# Reading an antibody interface with mRNA interferase

The target is mRNA interferase, whose residues carry no prefix here: MRRGDLYLVNFEPSTPGEPARTRPAVILTNNIANETLPHLVVAPVTSNVSREYPFDVPLPAGSCGLTESSRVQLNYIRGLNRSRIGRYLGSLTTAQISELDGKLRVHLGLS

The starting antibody Fv has heavy (H:) and light (L:) chains, each numbered sequentially: VH: QVQLVQSGAEVKKPGASVKVSCKASGYTFTDYTMHWVRQAPGQGLEWMGYINPKSGITKYNEKFKGKATMTSDTSASTAYMELSSLRSDDTAVYYCARSDNDTQEMDYWGQGTTVTVSS VL: DIVMTQSPSTLSASVGDRVTITCKASQSVNWLLAWYQQKPGKAPKLLISDAKNLQSGVPSRFSGSGSGTEFTLTISSLQPDDFATYFCQQYDSRPVTFGQGTKLEIK

Modelled complex:
């Protein structure tokens, strides 16, 4: 597992207004942590365009093994045990990782 | 109220082609992935591939590449599967089935279309 | 391709029995496994998704368990309507694959 990879992730149990069921997600934790720690931080991916947030990162249809235009939802980043991580779907491009990093800095107040 | 209604049974000769239709109702056609699954007489189920009707993206089981072509018509809420160069071992029931875009468990199925290939 | 092997291939049972059907994957499929019921001349019906999640409208006598490579469908008290063929399906990787089926027969 590497930062910027997409996997299917089990988000159950969930609370209303949070991501639910099995959905794609982007690995956000650094590669050393991903190799050594039992937990990862992920951002869920949605194809539901009826609700868009300022820090969403767009993913075109066909990218990363996705069948629809989708968005990485940085407002729903979550720490998960690695047992919740399923099948590999694909990886973000360098340009997509650059956009992700910029939006994360702003969203988390790090800039 | 989700319903998938398939076209009727077909009898074809070897070498012919057939196009099976699957008309969806009771949901937004472009929000779900449409799969095709075959079941040979007295046998189990075999996944052939899918189409995402919104994007047009298809994925095929390698076994059926070149044999099956999956398309959709979003204005008619209808998915299609064409089988080419039919052989007697293509005799089967062909189902359409829908799934969520992110996972491939199939929650609603069409009634099936029997395709019989005989000389 | 991930091979799904069901056991038993045929199971004879009486109304009221507890029955168990096993599905084994050739490699881990995590929790990404579904169970279907199929009656003669009919399409499959989804019973359980994600190994354990009962579909809406499916009787509570059906339950699923397992993860990784081994999964179980259980019917706690068999009813006349339950005599059918059951299939497991993995959706962890493409191509998605089905078990060969388990035929559940009266007596």
């Amino acid at each position: 597992m590497r930062r910027g990879d997409l996997y299917l992730v089990n988000f159950e149990p969930s609370t209303p207004g949070e991501p639910a069921r099995t959905r794609p997600a982007v690995i956000l934790t650094n590669n050393i942590a991903n190799e050594t720690l039992p937990h990862l931080v992920v951002a869920p991916v949605t194809s539901n365009v009826s609700r868009e947030y300022p820090f969403d990162v767009p993913l075109p249809a066909g990218s990363c093994g996705l069948t629809e235009s989708s968005r990485v939802q940085l407002n729903y980043i979550r720490g998960l045990n690695r047992s919740r991580i399923g099948r590999y779907l694909g990886s973000l491009t360098t340009a997509q990782i650059s956009e992700l990093d910029g939006k994360l800095r702003v969203h988390l107040g790090l800039s | 109220q989700v319903q998938l209604v398939q076209s009727g049974a077909e009898v074809k000769k070897p070498g012919a082609s057939v196009k099976v239709s699957c008309k969806a109702s009771g949901y937004t056609f472009t929000d779900y992935t449409m799969h095709w699954v075959r079941q040979a007489p007295g046998q189990g189920l075999e996944w052939m591939g899918y189409i995402n009707p919104k994007s047009g993206i298809t994925k095929y089981n390698e076994k059926f590449k070149g044999k099956a072509t999956m398309t959709s018509d979003t204005s008619a809420s209808t998915a299609y599967m064409e089988l080419s160069s039919l052989r007697s071992d293509d005799t089967a029931v062909y189902y359409c089935a829908r799934s969520d875009n992110d996972t491939q468990e199939m929650d609603y199925w069409g009634q099936g279309t029997t395709v019989t290939v005989s000389s | 391709d991930i091979v799904m092997t069901q056991s038993p291939s045929t199971l004879s049972a009486s109304v009221g029995d507890r029955v168990t059907i096993t599905c084994k994957a050739s490699q881990s499929v995590n929790w990404l496994l579904a169970w279907y019921q199929q009656k003669p001349g009919k399409a499959p019906k989804l019973l359980i998704s994600d190994a354990k999640n009962l579909q809406s409208g499916v009787p509570s006598r059906f339950s699923g368990s397992g993860s990784g490579t081994e999964f179980t469908l259980t019917i706690s008290s068999l009813q006349p309507d339950d005599f059918a063929t059951y299939f497991c399906q993995q959706y962890d990787s493409r191509p998605v694959t089905f078990g060969q089926g388990t035929k559940l027969e009266i007596k």

All structures and binding outcomes here are computed predictions, and none comes from an experiment.

## The heavy-chain loops

Would H:S55->P, in CDR-H2, be a setback for this binder? Yes, predicted binding worsens, and the starting design remains the baseline, the best design so far. Proline removes a hydroxyl and restricts the backbone, but neither version is placed reliably on the target, so contacts cannot explain the result.

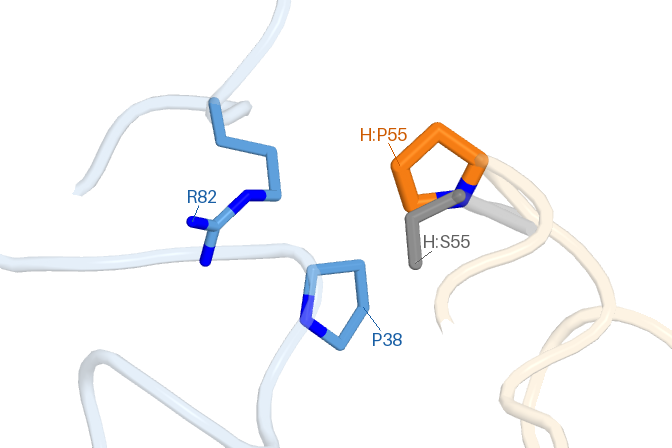
H:S55->P near target P38 and R82, with the old binder laid onto the new pose, the old side chain in gray, the new in orange and target residues in blue. Throughout, dashed lines are the polar contacts of just the one model drawn; some don't hold up in repeat predictions, and the text doesn't count them.

Is H:D102->I, in CDR-H3, something I'd regret ordering? Probably; modelled binding gets worse, and the baseline stays. This step trades a negative charge for a branched hydrocarbon, again with no trustworthy pose to interpret.

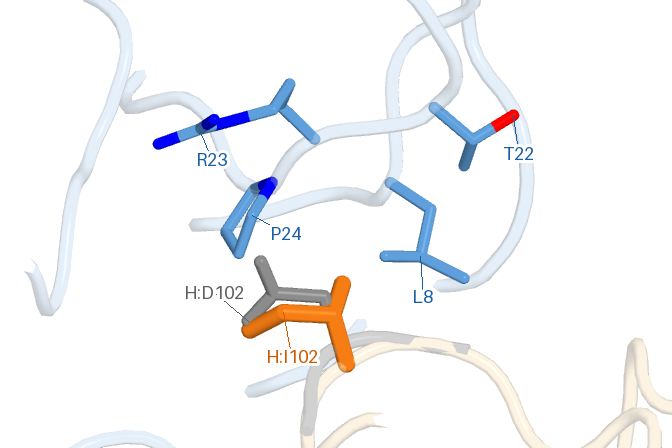
H:D102->I with target L8, T22, R23 and P24.

Is the H:N52->S variant a stronger or weaker binder than the baseline? Far stronger, by prediction, and it becomes the new baseline. The antibody now takes a well-defined position, with this CDR-H2 serine against target E68. The smaller side chain may let the loop approach where asparagine would crowd it.

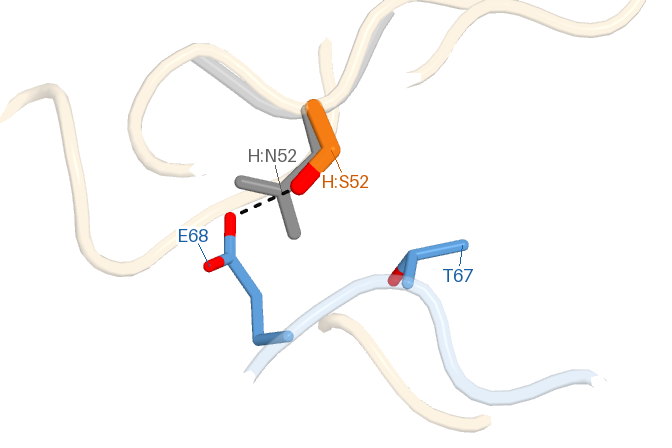
H:N52->S with target T67 and E68.

Would H:I57->V set the binder back? Yes, computed binding worsens, so isoleucine stays. In CDR-H2 it rests against target A61 and T67, whereas valine, one carbon shorter, only grazes T67. The hydrogen bond from the H:S55 backbone to E68 also disappears, suggesting that isoleucine's reach helps seat the loop.

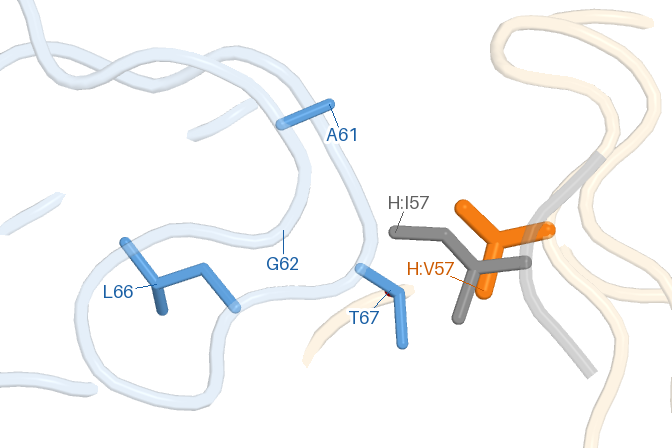
H:I57->V with target A61, G62, L66 and T67.

## Around target R87 and E68

Would I regret ordering L:D92->N, in CDR-L3? Not really; predicted binding is about the same, though the baseline keeps aspartate. A glancing contact with target R87 becomes a hydrogen bond from the L:N92 backbone, and L:L32 gains contact with target L8. These additions bring no evident benefit.

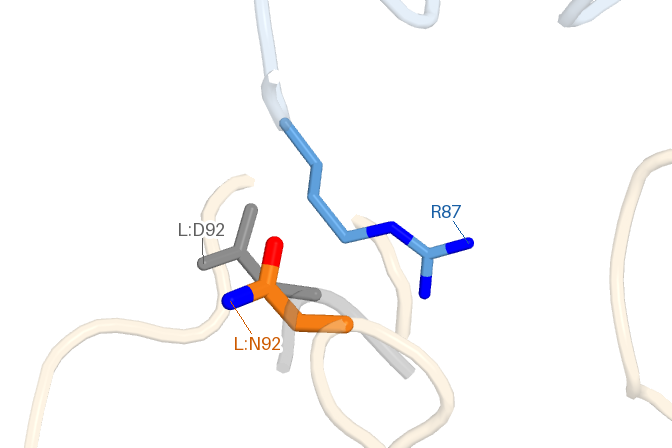
L:D92->N with target R87.

Does H:N101->Y make a stronger or weaker binder? Far weaker in the prediction, and it is dropped. This CDR-H3 asparagine lies against target E68, and with tyrosine the antibody has no dependable placement. The aromatic ring may be too bulky for the site.

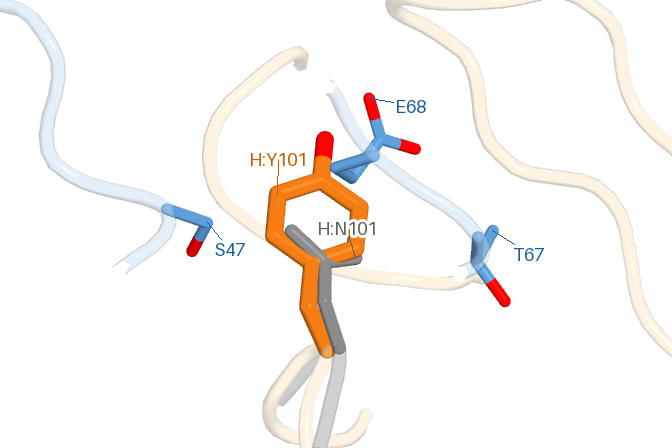
H:N101->Y with target S47, T67 and E68.

Would combining H:I57->S, H:N101->R and H:T103->I be a move backward? Yes, modelled binding worsens sharply, and none is kept. H:R101 retains the E68 contact and adds a hydrogen bond to target S47, while H:I103 reaches R21 as well as T22. But H:S57 loses A61 and only brushes T67, and H:S55 loses its hydrogen bonds to T67 and E68. The losses in CDR-H2 plausibly outweigh the gains in CDR-H3, though this step isolates no single cause.

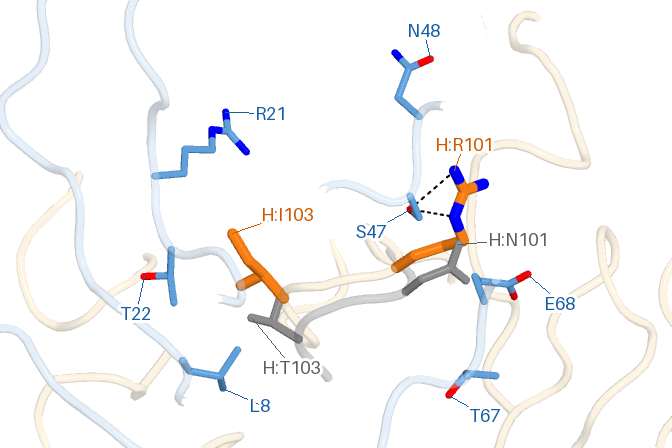
H:N101->R and H:T103->I with target L8, R21, T22, S47, N48, T67 and E68.

Is a variant with H:S52->N, H:N101->Y and L:V96->R an order I'd regret? Probably; predicted binding is far worse, and the baseline holds. H:S52 and H:N101 both touch target E68 beforehand, while L:V96 in CDR-L3 has no steady partner. Afterward the whole pose is uncertain. H:N52 and H:Y101 each fare poorly in earlier comparisons, so little can be concluded about the arginine.

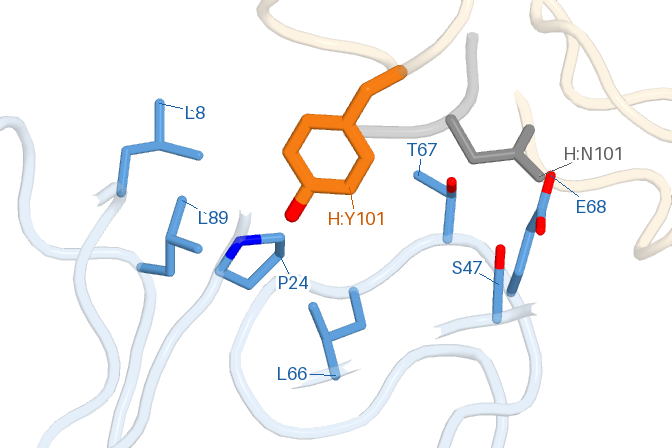
H:N101->Y with target L8, P24, S47, L66, T67, E68 and L89.

Do H:Y50->S, H:S55->N and H:D102->W together strengthen or weaken binding? They weaken it in the model, and are left behind. Tryptophan extends the contact at H:102 from target P24 to R23, T46 and S47. In CDR-H2, however, H:S50 loses the tyrosine's contact with T67, and H:I57 leaves A61. H:N55 still bonds to the T67 backbone but loses the bond to E68. Again, extra CDR-H3 contact seems unable to compensate for a looser CDR-H2.

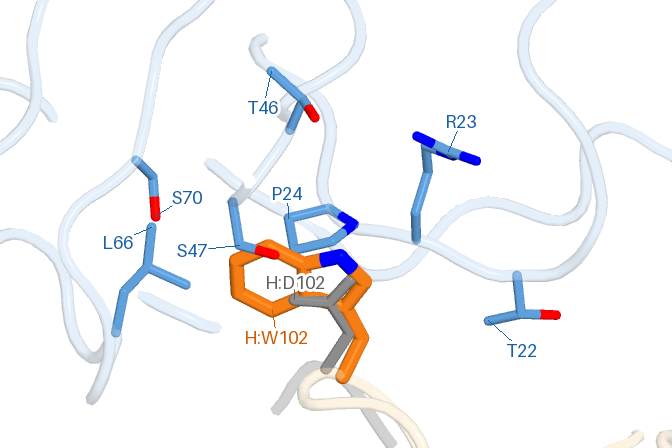
H:D102->W with target T22, R23, P24, T46, S47, L66 and S70.

## Charged and polar positions in CDR-L3, H2 and H3

Would L:R94->V take the binder backward? No, forward: predicted binding improves, and valine joins the baseline. The CDR-L3 arginine sits near target R87, putting positive charges close together. Valine makes no steady target contact, so the gain probably comes from removing repulsion.

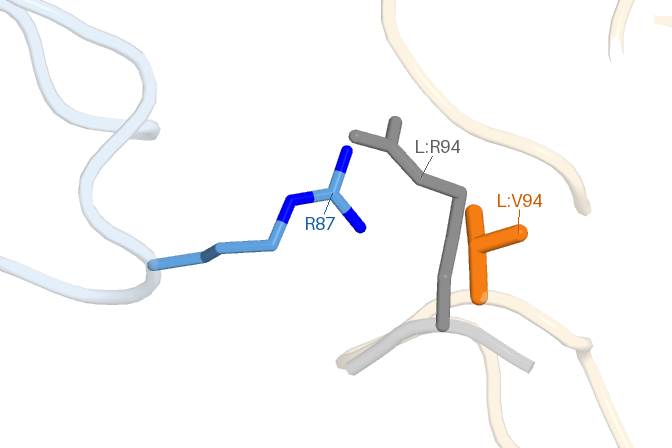
L:R94->V with target R87.

Would I be sorry to order H:S55->T? Not really; computed binding is essentially unchanged, and serine stays. Threonine retains a hydroxyl and the hydrogen bond to the T67 backbone, and it leans on A61 and E68. Its own backbone bond to E68 is lost, along with the H:S52 bond to T67 and the H:K54 contacts with E68. The gains and losses appear to cancel.

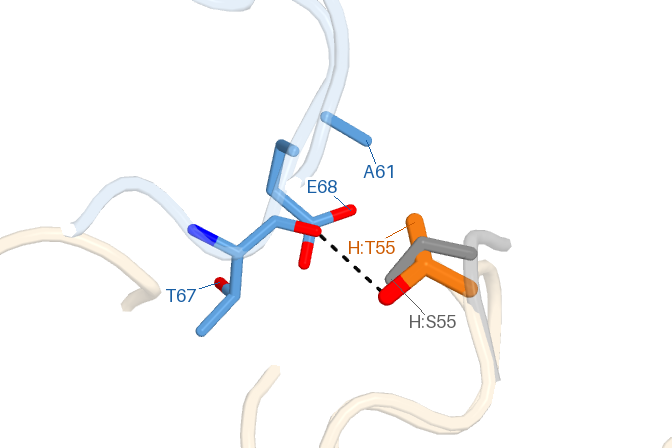
H:S55->T with target A61, T67 and E68.

Is the variant carrying H:Q104->E, L:V29->I and L:D92->N stronger or weaker than the baseline? Stronger, as predicted by the model, and all three carry forward. In CDR-H3, glutamine's hydrogen bond to target R87 becomes a glutamate salt bridge. L:29 in CDR-L1 has no steady target contact either way, L:92 goes from a backbone hydrogen bond with R87 to a faint touch, and H:N101 loses a bond to S47. Charge pairing is the likeliest explanation, though the glutamate is never tested alone.

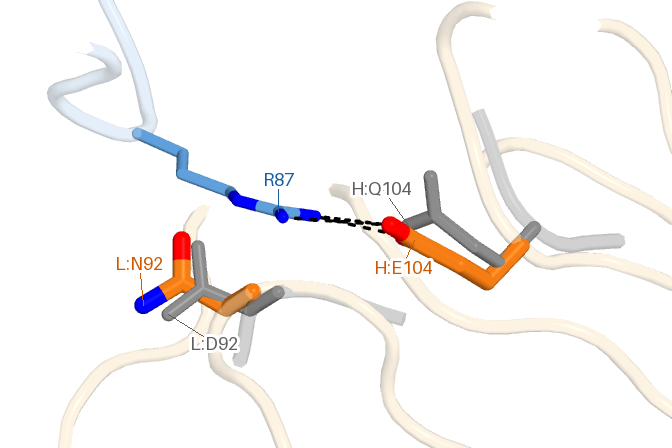
H:Q104->E and L:D92->N with target R87.

## CDR-H2 and the light-chain loops

Would H:K54->N, H:S55->H and L:D50->L cost the binder ground? Yes, predicted binding falls steeply, and the baseline stands. H:N54 hydrogen-bonds to target E68, where lysine simply rests. H:H55 touches A61 and E68 but gives up serine's hydrogen bonds. In CDR-L2, leucine meets target T22 without aspartate's hydrogen bond, and H:T103 loses L8. Replacing polar bonds with plain contact on both chains may be the problem.

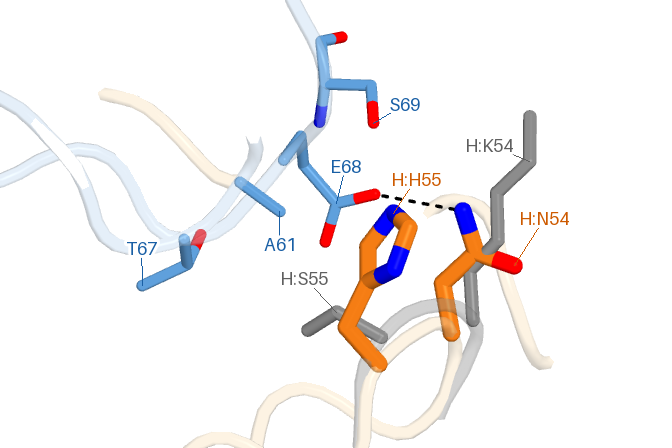
H:S55->H and H:K54->N with target A61, T67, E68 and S69.

Is the combination of H:K54->R, L:W31->V and L:N92->D one I'd regret ordering? Probably; modelled binding is much worse, so it is discarded. The CDR-L1 tryptophan spreads across target V9, N10, R84, I85 and G86 and hydrogen-bonds to T22, while valine reaches only N10. H:S55 also loses its backbone bond to E68.

There are gains: H:R54 keeps E68 and bonds to the S47 backbone, L:N30 bonds to the backbones of S83 and I85, L:L32 meets T22, and L:D92 sits more fully against R87. The missing indole ring likely outweighs them, although its effect is not isolated.

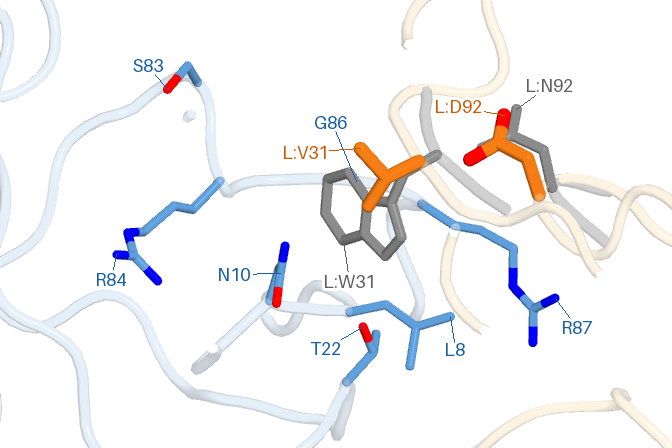
L:W31->V and L:N92->D with target L8, N10, T22, S83, R84, G86 and R87.

Is the binder stronger or weaker with H:S52->T, H:S55->E and L:N92->H? Far weaker by computation, and the baseline is unchanged. H:T52 loses serine's hydrogen bond to T67 and only skims T67 and E68. H:E55 trades hydrogen bonds for contact with A61 and E68, bringing its negative charge close to that of E68. L:92 remains marginal to R87. Repulsion and lost bonds in CDR-H2 together offer a reasonable explanation.

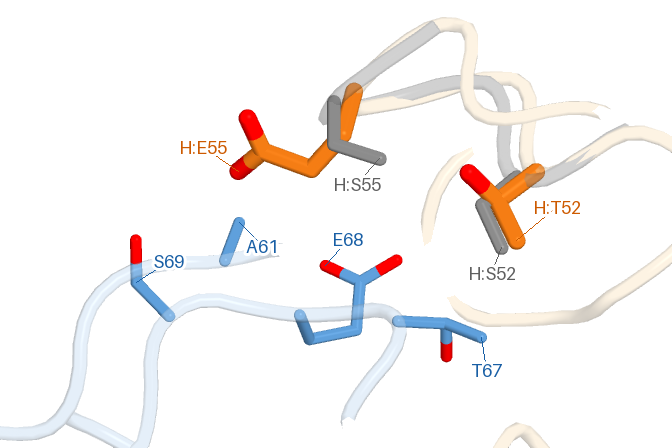
H:S55->E and H:S52->T with target A61, T67, E68 and S69.

Would H:I57->L, H:E104->I and L:N30->R be a setback? Yes, a large one for predicted binding, and none is retained. In the baseline, H:I57 contacts target A61 and T67, H:E104 pairs with R87, and L:N30 lies against G86. Isoleucine cannot form that salt bridge, but the new pose is too uncertain to apportion blame.

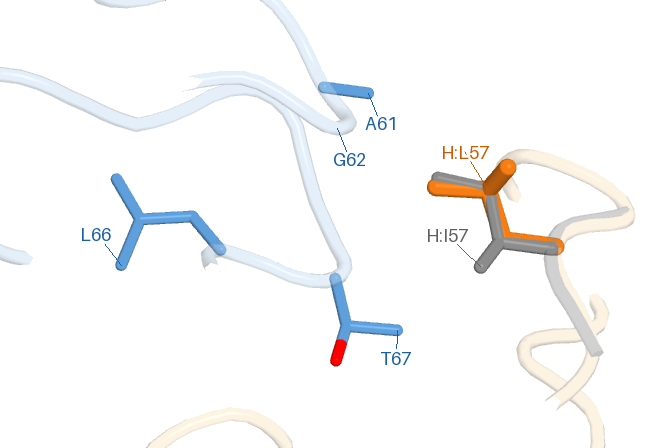
H:I57->L with target A61, G62, L66 and T67.

## The whole interface

The best design in the series carries H:N52->S, H:Q104->E, L:V29->I, L:D92->N and L:R94->V. Its interface is confidently modelled, and it is predicted to bind far better than the start.

Its sequence is: VH: QVQLVQSGAEVKKPGASVKVSCKASGYTFTDYTMHWVRQAPGQGLEWMGYISPKSGITKYNEKFKGKATMTSDTSASTAYMELSSLRSDDTAVYYCARSDNDTEEMDYWGQGTTVTVSS VL: DIVMTQSPSTLSASVGDRVTITCKASQSINWLLAWYQQKPGKAPKLLISDAKNLQSGVPSRFSGSGSGTEFTLTISSLQPDDFATYFCQQYNSVPVTFGQGTKLEIK

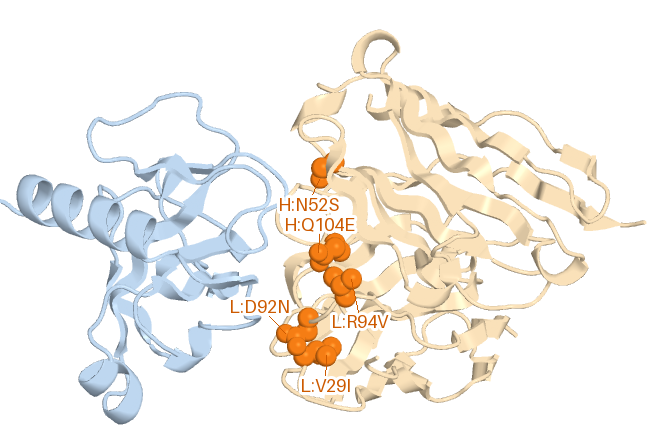
The final complex, with the target in pale blue, the binder in pale orange and side chains that differ from the start as orange spheres.

At the target loop holding T67 and E68, the predictions favor a close, polar fit. That means serine at H:52, a small hydroxyl side chain at H:55, and isoleucine at H:57 reaching A61, with H:Y50, H:K54 and H:N101 alongside. Near target R87, they favor a neutral residue over arginine at L:94 and probably a negative charge at H:104, while L:92 accepts aspartate or asparagine. Around target V9, N10 and T22, the favored designs keep the broad ring of L:W31 and the hydrogen-bonding L:D50, though that evidence comes from combined substitutions.

The predictions argue against tyrosine at H:101, a shorter side chain at H:57, proline at H:55, and like charges beside E68 or R87. Larger CDR-H3 side chains add contacts, but those variants still rank lower when CDR-H2 loses part of its hold on the target.